The target is large ribosomal subunit protein uL29 from Acidobacteriota.

Target sequence: MKKREEVDKLREMSDEEMREETGRLKESLFRLNFKLALGETDAVKTIRREKKTLARIQTMLNERRREQST

Starting nanobody, numbered sequentially along the chain: EVQLLESGGGEVQPGGSLRLSCAASGFTFSTSTMSWYRQAPGKQREWVSTITAIGSTRYAESVKGRFTISRDNAKNTLYLQMSSLRAEDTAVYYCAKAELLLQISLGDPPDYWGQGTLVTVKP

Backbone model:
């Protein structure tokens, strides 16, 4: 259910929005991992979610590029 | 430290206009996704509008065509131009910062909020 909703919302994003979101996710993950290293363990769930989101965005961007190249 | 300070609220007649401002500090404003929310008396806080770092905008259906979100990255300021105001627009309006556009799209609460500015549309 939540996985499907996320994919649907990502599909509404332009390629440029997805690229910007990729940068935001990488920056967010950097800060969250730093917080986790300082003992803020409540960051673990968010780190897992953001890693999954980043992977989904990369997959969707790759699919869009392949469609453009074919 | 992230600080968000709304201003520009007040009393206005139906059909009137107001421009809200949100002064931001403590983070890189130009790369942030910024939003407006509102909370009417006795109701849950609801999403109003979002503007991304690249300038794309989204609006709640109830405000489309009447409200315009904008940003001035040189002044670290978020704006909401409200026109054709109605009684149902009466609420405390909040400036908000989220890490991700998807966070807002999924209905997750933003990470940081301002204290709010009251908009009253008098009958």
């Amino acid at each position: 259910m939540k996985k499907r909703e996320e994919v649907d919302k990502l599909r509404e994003m332009s390629d440029e929005e997805m690229r910007e979101e990729t940068g935001r996710l990488k920056e967010s993950l950097f800060r969250l991992n730093f917080k986790l290293a300082l003992g803020e363990t409540d960051a673990v769930k968010t780190i897992r979610r953001e890693k999954k989101t980043l992977a989904r965005i990369q997959t969707m961007l790759n699919e869009r590029r392949r469609e453009q190249s074919t | 430290e992230v600080q968000l300070l709304e201003s520009g609220g007040g009393e206005v007649q139906p059909g009137g206009s107001l421009r809200l401002s949100c002064a931001a500090s403590g983070f890189t404003f130009s790369t942030s996704t910024m939003s407006w929310y509102r909370q009417a008396p006795g109701k849950q806080r609801e999403w109003v509008s979002t503007i991304t770092a690249i300038g794309s905008t989204r609006y709640a259906e109830s405000v489309k065509g009447r409200f315009t979100i904008s940003r001035d990255n040189a002044k670290n300021t978020l704006y909401l131009q409200m026109s054709s105001l109605r009684a149902e627009d009466t609420a405390v309006y909040y400036c908000a910062k989220a890490e991700l556009l998807l966070q807002i799209s999924l209905g997750d609460p933003p990470d940081y909020w301002g204290q709010g500015t009251l908009v009253t549309v008098k009958p």

All structures and binding effects described here are computed predictions, not measurements.

## Mutant 1: S105L

Due to S105L, the predicted interaction is greatly reinforced. In the binder's CDR3, S105 touches only target K9, whereas leucine also reaches target M13. Elsewhere, binder R58 gains a hydrogen bond to the backbone of target E12. The larger side chain plausibly covers more of the aliphatic stem of K9 and its surroundings. This mutant becomes the current lead.

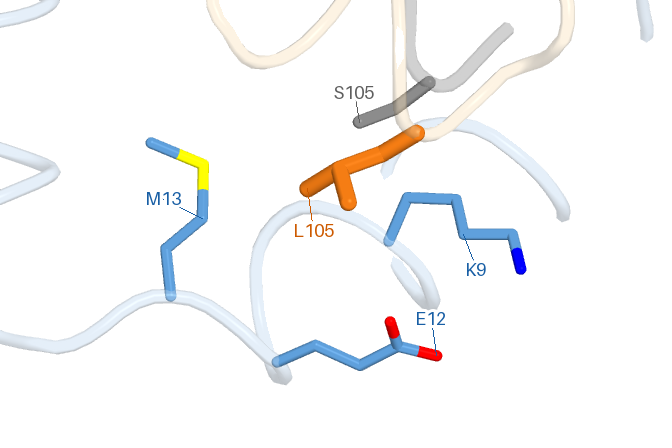
S105L is shown with the old side chain in gray, the new one in orange, and target K9, E12 and M13 in blue. In every panel, a dashed line is a polar contact in that particular model; the text follows the consensus of the predictions, so the two can differ.

## Mutant 2: T33V and L102I

In the model, T33V and L102I together render the binder stickier toward the target. Position 33 in CDR1 makes no stable contact before or after. In CDR3, I102 keeps leucine's contacts with target E6 and L10 and its backbone hydrogen bond to E21, and adds K9. This comparison cannot divide the credit between the edits, and both are carried forward.

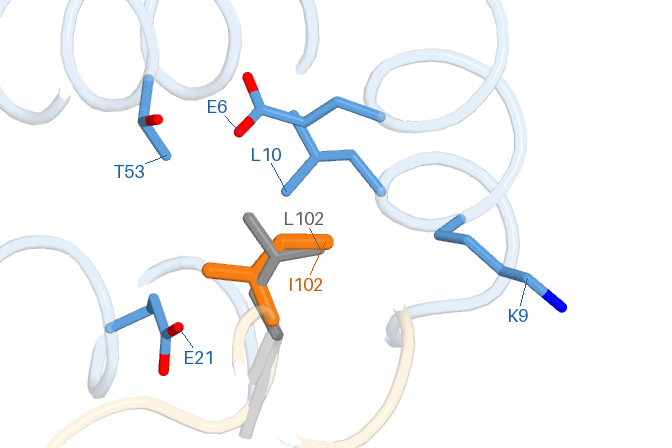
L102I is shown with target E6, K9, L10, E21 and T53.

## Mutant 3: L105T

Applied to the current lead, L105T is predicted to be roughly neutral for binding. Threonine stays against target K9 but loses M13, which suggests that reaching M13 is not essential to the earlier gain over serine. The lead keeps L105.

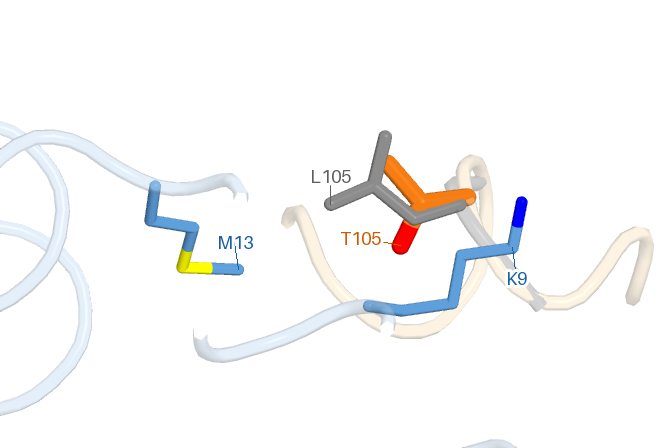
L105T is shown beside target K9 and M13.

## Mutant 4: L100Y

The L100Y mutant is expected to bind far less avidly than the current lead. In CDR3, L100 lies against E21, R24 and L25 on a target helix. Tyrosine keeps these contacts and adds a hydrogen bond to target E50, but the salt bridge from binder E99 to target R31 disappears. Accommodating the long side chain may displace the loop, and the edit is dropped.

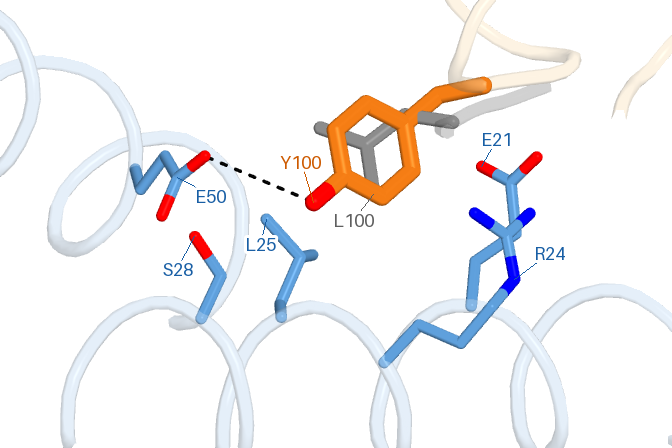
L100Y is shown with target E21, R24, L25, S28 and E50.

## Mutant 5: L101M

With L101M, the modelled interaction is essentially undisturbed. Like leucine at this CDR3 position, methionine rests against target M13 and E17 and forms a backbone hydrogen bond to E21. A flexible hydrophobic side chain of similar size appears to do the same job, and L101 stays.

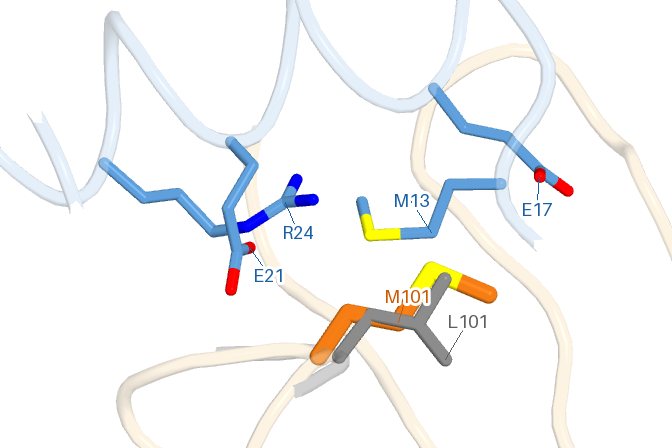
L101M is shown with target M13, E17, E21 and R24.

## Mutant 6: L100H

In the prediction, L100H leaves the binder about as sticky toward the target as the current lead. Histidine keeps target R24 and L25, gives up E21 and forms a hydrogen bond to E50. The new polar contact may offset the lost packing, and the lead is unchanged.

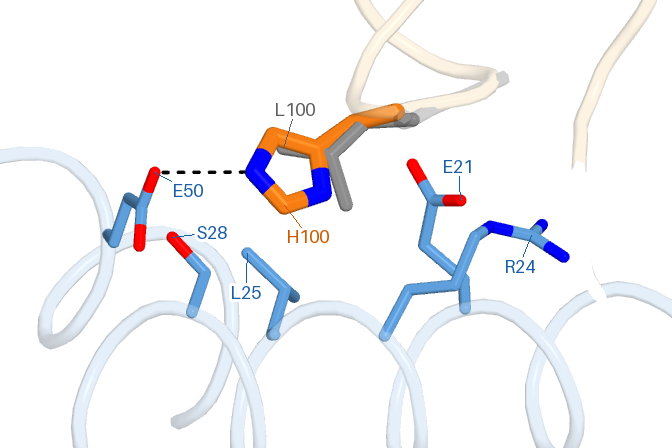
L100H is shown among target E21, R24, L25, S28 and E50.

## Mutant 7: T52Y and L101K

Applied together, T52Y and L101K are predicted to be highly detrimental to binding. In the current lead, T52 in CDR2 only grazes target E17, while L101 covers target M13 and E17. The mutant cannot be placed reliably on the target, so its contacts are unknown. A charge beside M13 or a bulky ring near E17 could be responsible, but the effects cannot be separated. Neither edit is kept.

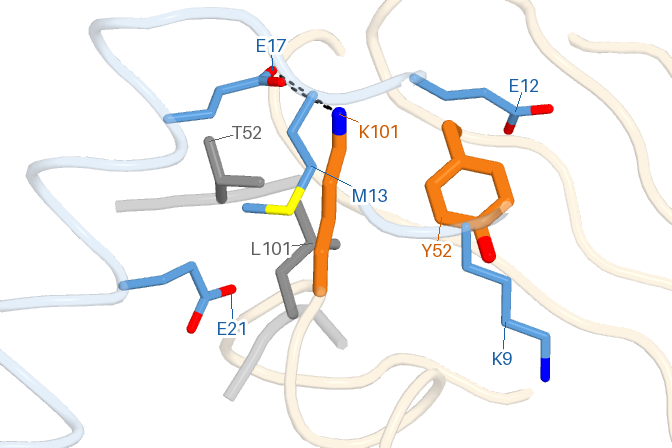
L101K and T52Y are shown with target K9, E12, M13, E17 and E21.

## Mutant 8: L100F

The L100F mutant is expected to bind about as well as the current lead. Phenylalanine preserves the contacts with target E21, R24 and L25 and extends to E50. Since the ring itself is tolerated, the penalty for tyrosine probably comes from its hydroxyl group. L100 is retained.

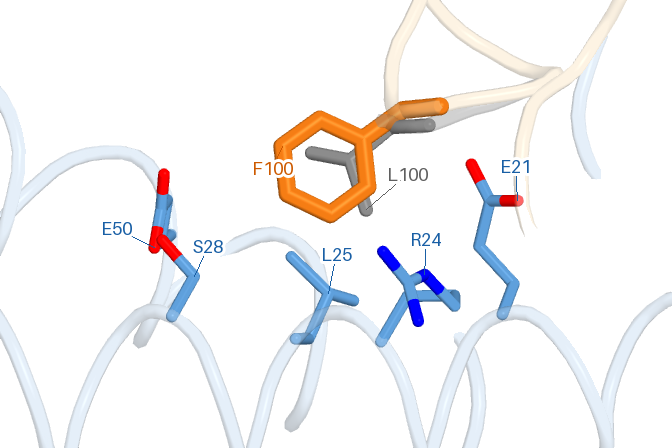
L100F is shown against target E21, R24, L25, S28 and E50.

## Mutant 9: L101Y

After L101Y, the computed interaction is largely undisturbed. Tyrosine maintains the contacts with target M13 and E17 and the backbone hydrogen bond to E21, so the site appears to have room for a ring. Binder R58 loses its links to target E12 and E17 without an evident net cost. The lead stays the same.

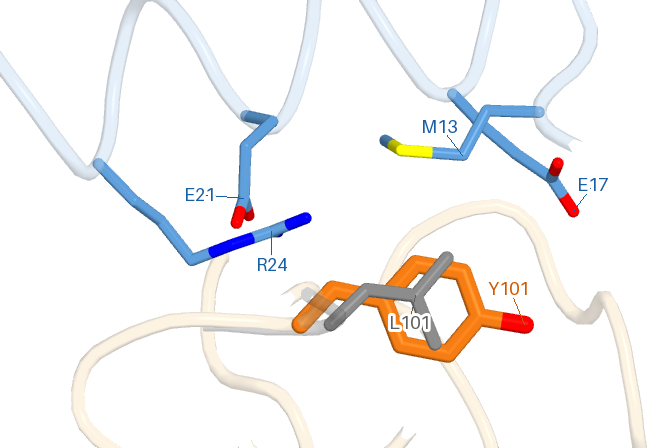
L101Y is shown beside target M13, E17, E21 and R24.

## Mutant 10: I102D

In the model, I102D renders the binder far less sticky toward the target. Isoleucine sits against target E6, K9 and L10, with its backbone bonded to E21, whereas the aspartate mutant has no dependable bound arrangement. A carboxylate is probably costly to bury here and may be repelled by the nearby glutamates. The edit is discarded.

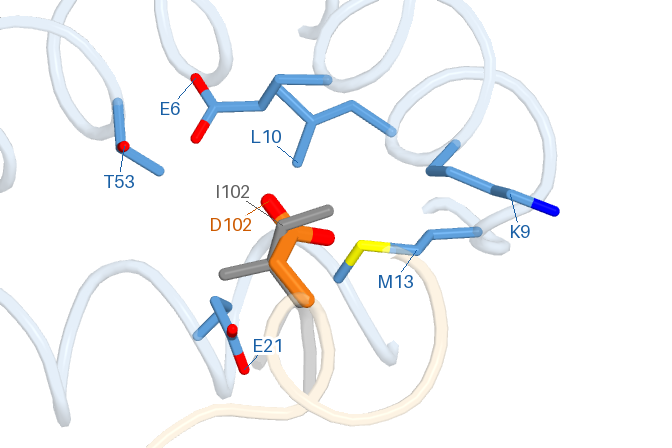
I102D, laid onto the earlier design's pose, is shown with target E6, K9, L10, M13, E21 and T53.

## Mutant 11: L100R

Applied to this binder, L100R is predicted to be detrimental to binding. Arginine keeps leucine's contacts with target E21, R24 and L25 and adds a salt bridge to E50. As with tyrosine, a long side chain with a polar tip may cost more in fit and desolvation than the new bond returns. The lead keeps L100.

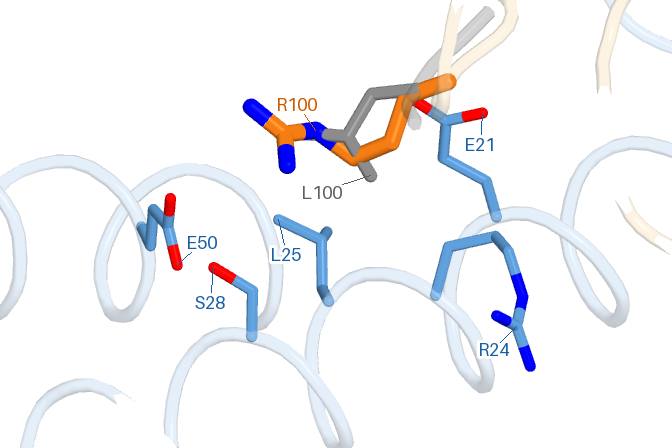
L100R is shown with target E21, R24, L25, S28 and E50.

## Mutant 12: A53M

The A53M mutant is predicted to bind less avidly than the current lead. At this CDR2 position, both alanine and methionine touch target E20, and nothing changes elsewhere. The contacts do not explain the loss, and A53 is retained.

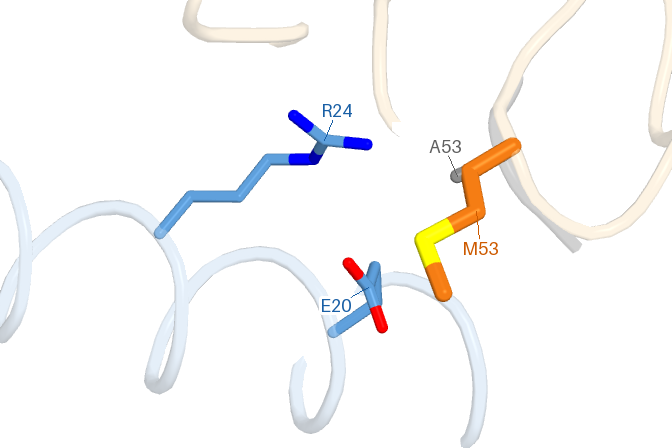
A53M is shown beside target E20 and R24.

## Mutant 13: L105Q

With L105Q, the predicted interaction is about as strong as before. Glutamine spans target K9 and M13 as leucine does and adds a hydrogen bond to the K9 backbone, while CDR2 loses some packing against target E17 and E20. Together with threonine, this suggests that position 105 benefits from more bulk than serine offers but need not be strictly hydrophobic. L105 stays.

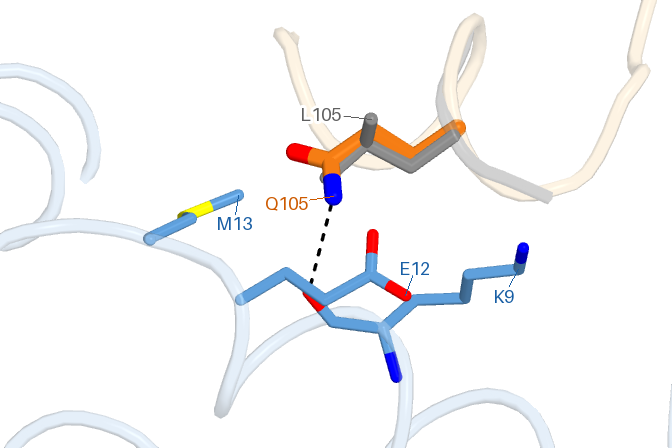
L105Q is shown with target K9, E12 and M13.

## Mutant 14: L101T

In the prediction, L101T makes the binder much less sticky toward the target. Threonine keeps the backbone hydrogen bond to target E21 and adds hydrogen bonds to E21 and R24, but no longer reaches M13 or E17. Leucine, methionine and tyrosine all cover that patch, so the lost packing is the likely cause. The edit is not kept.

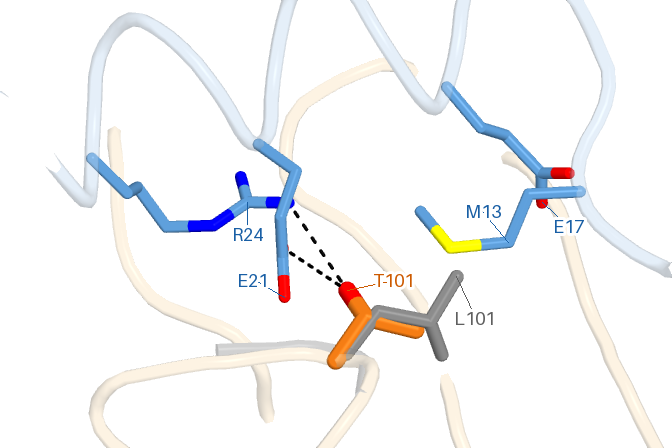
L101T is shown among target M13, E17, E21 and R24.

## Mutant 15: L106F

Applied to the current lead, L106F is predicted to be beneficial for binding. Leucine at this CDR3 position contacts target E5, E6 and K9. Phenylalanine gives up E5 but adds M1, L10 and T53, apparently bridging the target's N-terminal region and a later helix with its broad ring. Binder I102 trades target E6 for packing against E21 and T53, and binder D108 gains a salt bridge to target R49. This mutant becomes the current lead.

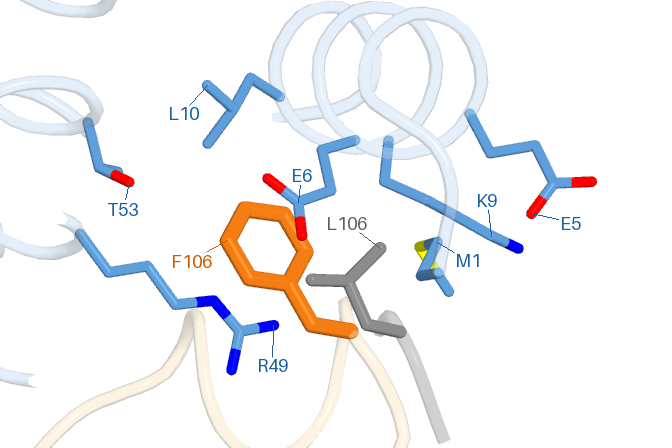
L106F is shown with target M1, E5, E6, K9, L10, R49 and T53.

## Mutant 16: I102L

The I102L mutant is expected to bind far less avidly than the current lead. Restoring leucine preserves the contacts with target E21 and T53 and adds L25, but binder F106 loses its contact with T53. The β-branched shape of isoleucine may fit better alongside the ring. The result supports a role for I102 in the gain of mutant 2, although the background now differs. I102 is retained.

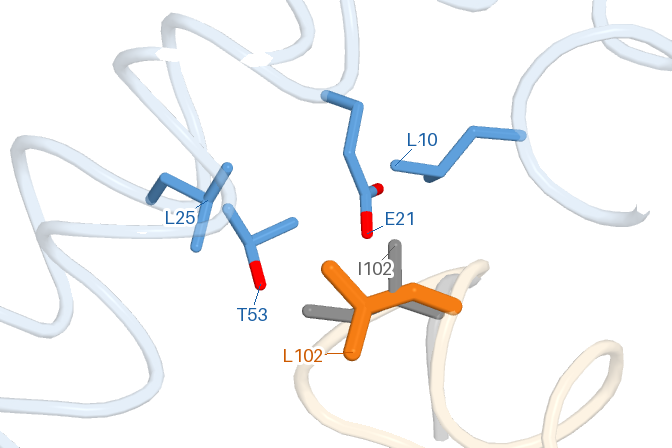
I102L is shown with target L10, E21, L25 and T53.

## What the predictions favor

The best design overall is mutant 15, which carries T33V, L102I, S105L and L106F. It is predicted to bind far better than the starting nanobody, with a confidently modelled interface.

Final sequence: EVQLLESGGGEVQPGGSLRLSCAASGFTFSTSVMSWYRQAPGKQREWVSTITAIGSTRYAESVKGRFTISRDNAKNTLYLQMSSLRAEDTAVYYCAKAELLIQILFGDPPDYWGQGTLVTVKP

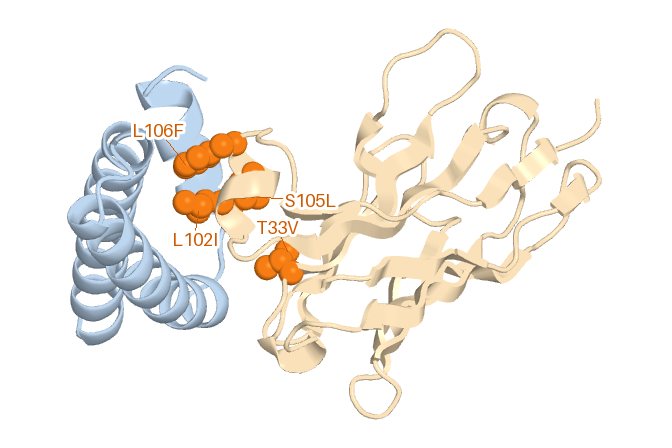
The final complex is shown with the target in pale blue, the binder in pale orange and the side chains that differ from the start as orange spheres.

The predictions favor a largely hydrophobic CDR3 whose backbone at positions 101 and 102 forms hydrogen bonds to target E21. Position 101 needs a side chain that covers target M13 and E17, such as leucine, methionine or tyrosine. Isoleucine is preferred at 102 and phenylalanine at 106. Position 100 accepts leucine, phenylalanine or histidine, while 105 accepts leucine, threonine or glutamine. Around this core, binder I54, S56 and R58 engage the target helix near E17, and binder E99 and D108 pair with target R31 and R49, although no mutant tests these residues directly.

The predictions disfavor tyrosine or arginine at binder position 100, threonine at 101, aspartate or leucine at 102, serine at 105, methionine at 53, and T52Y combined with L101K. Among these mutants, new hydrogen bonds or salt bridges from the edited side chain bring no predicted gain, whereas well-fitted nonpolar packing does.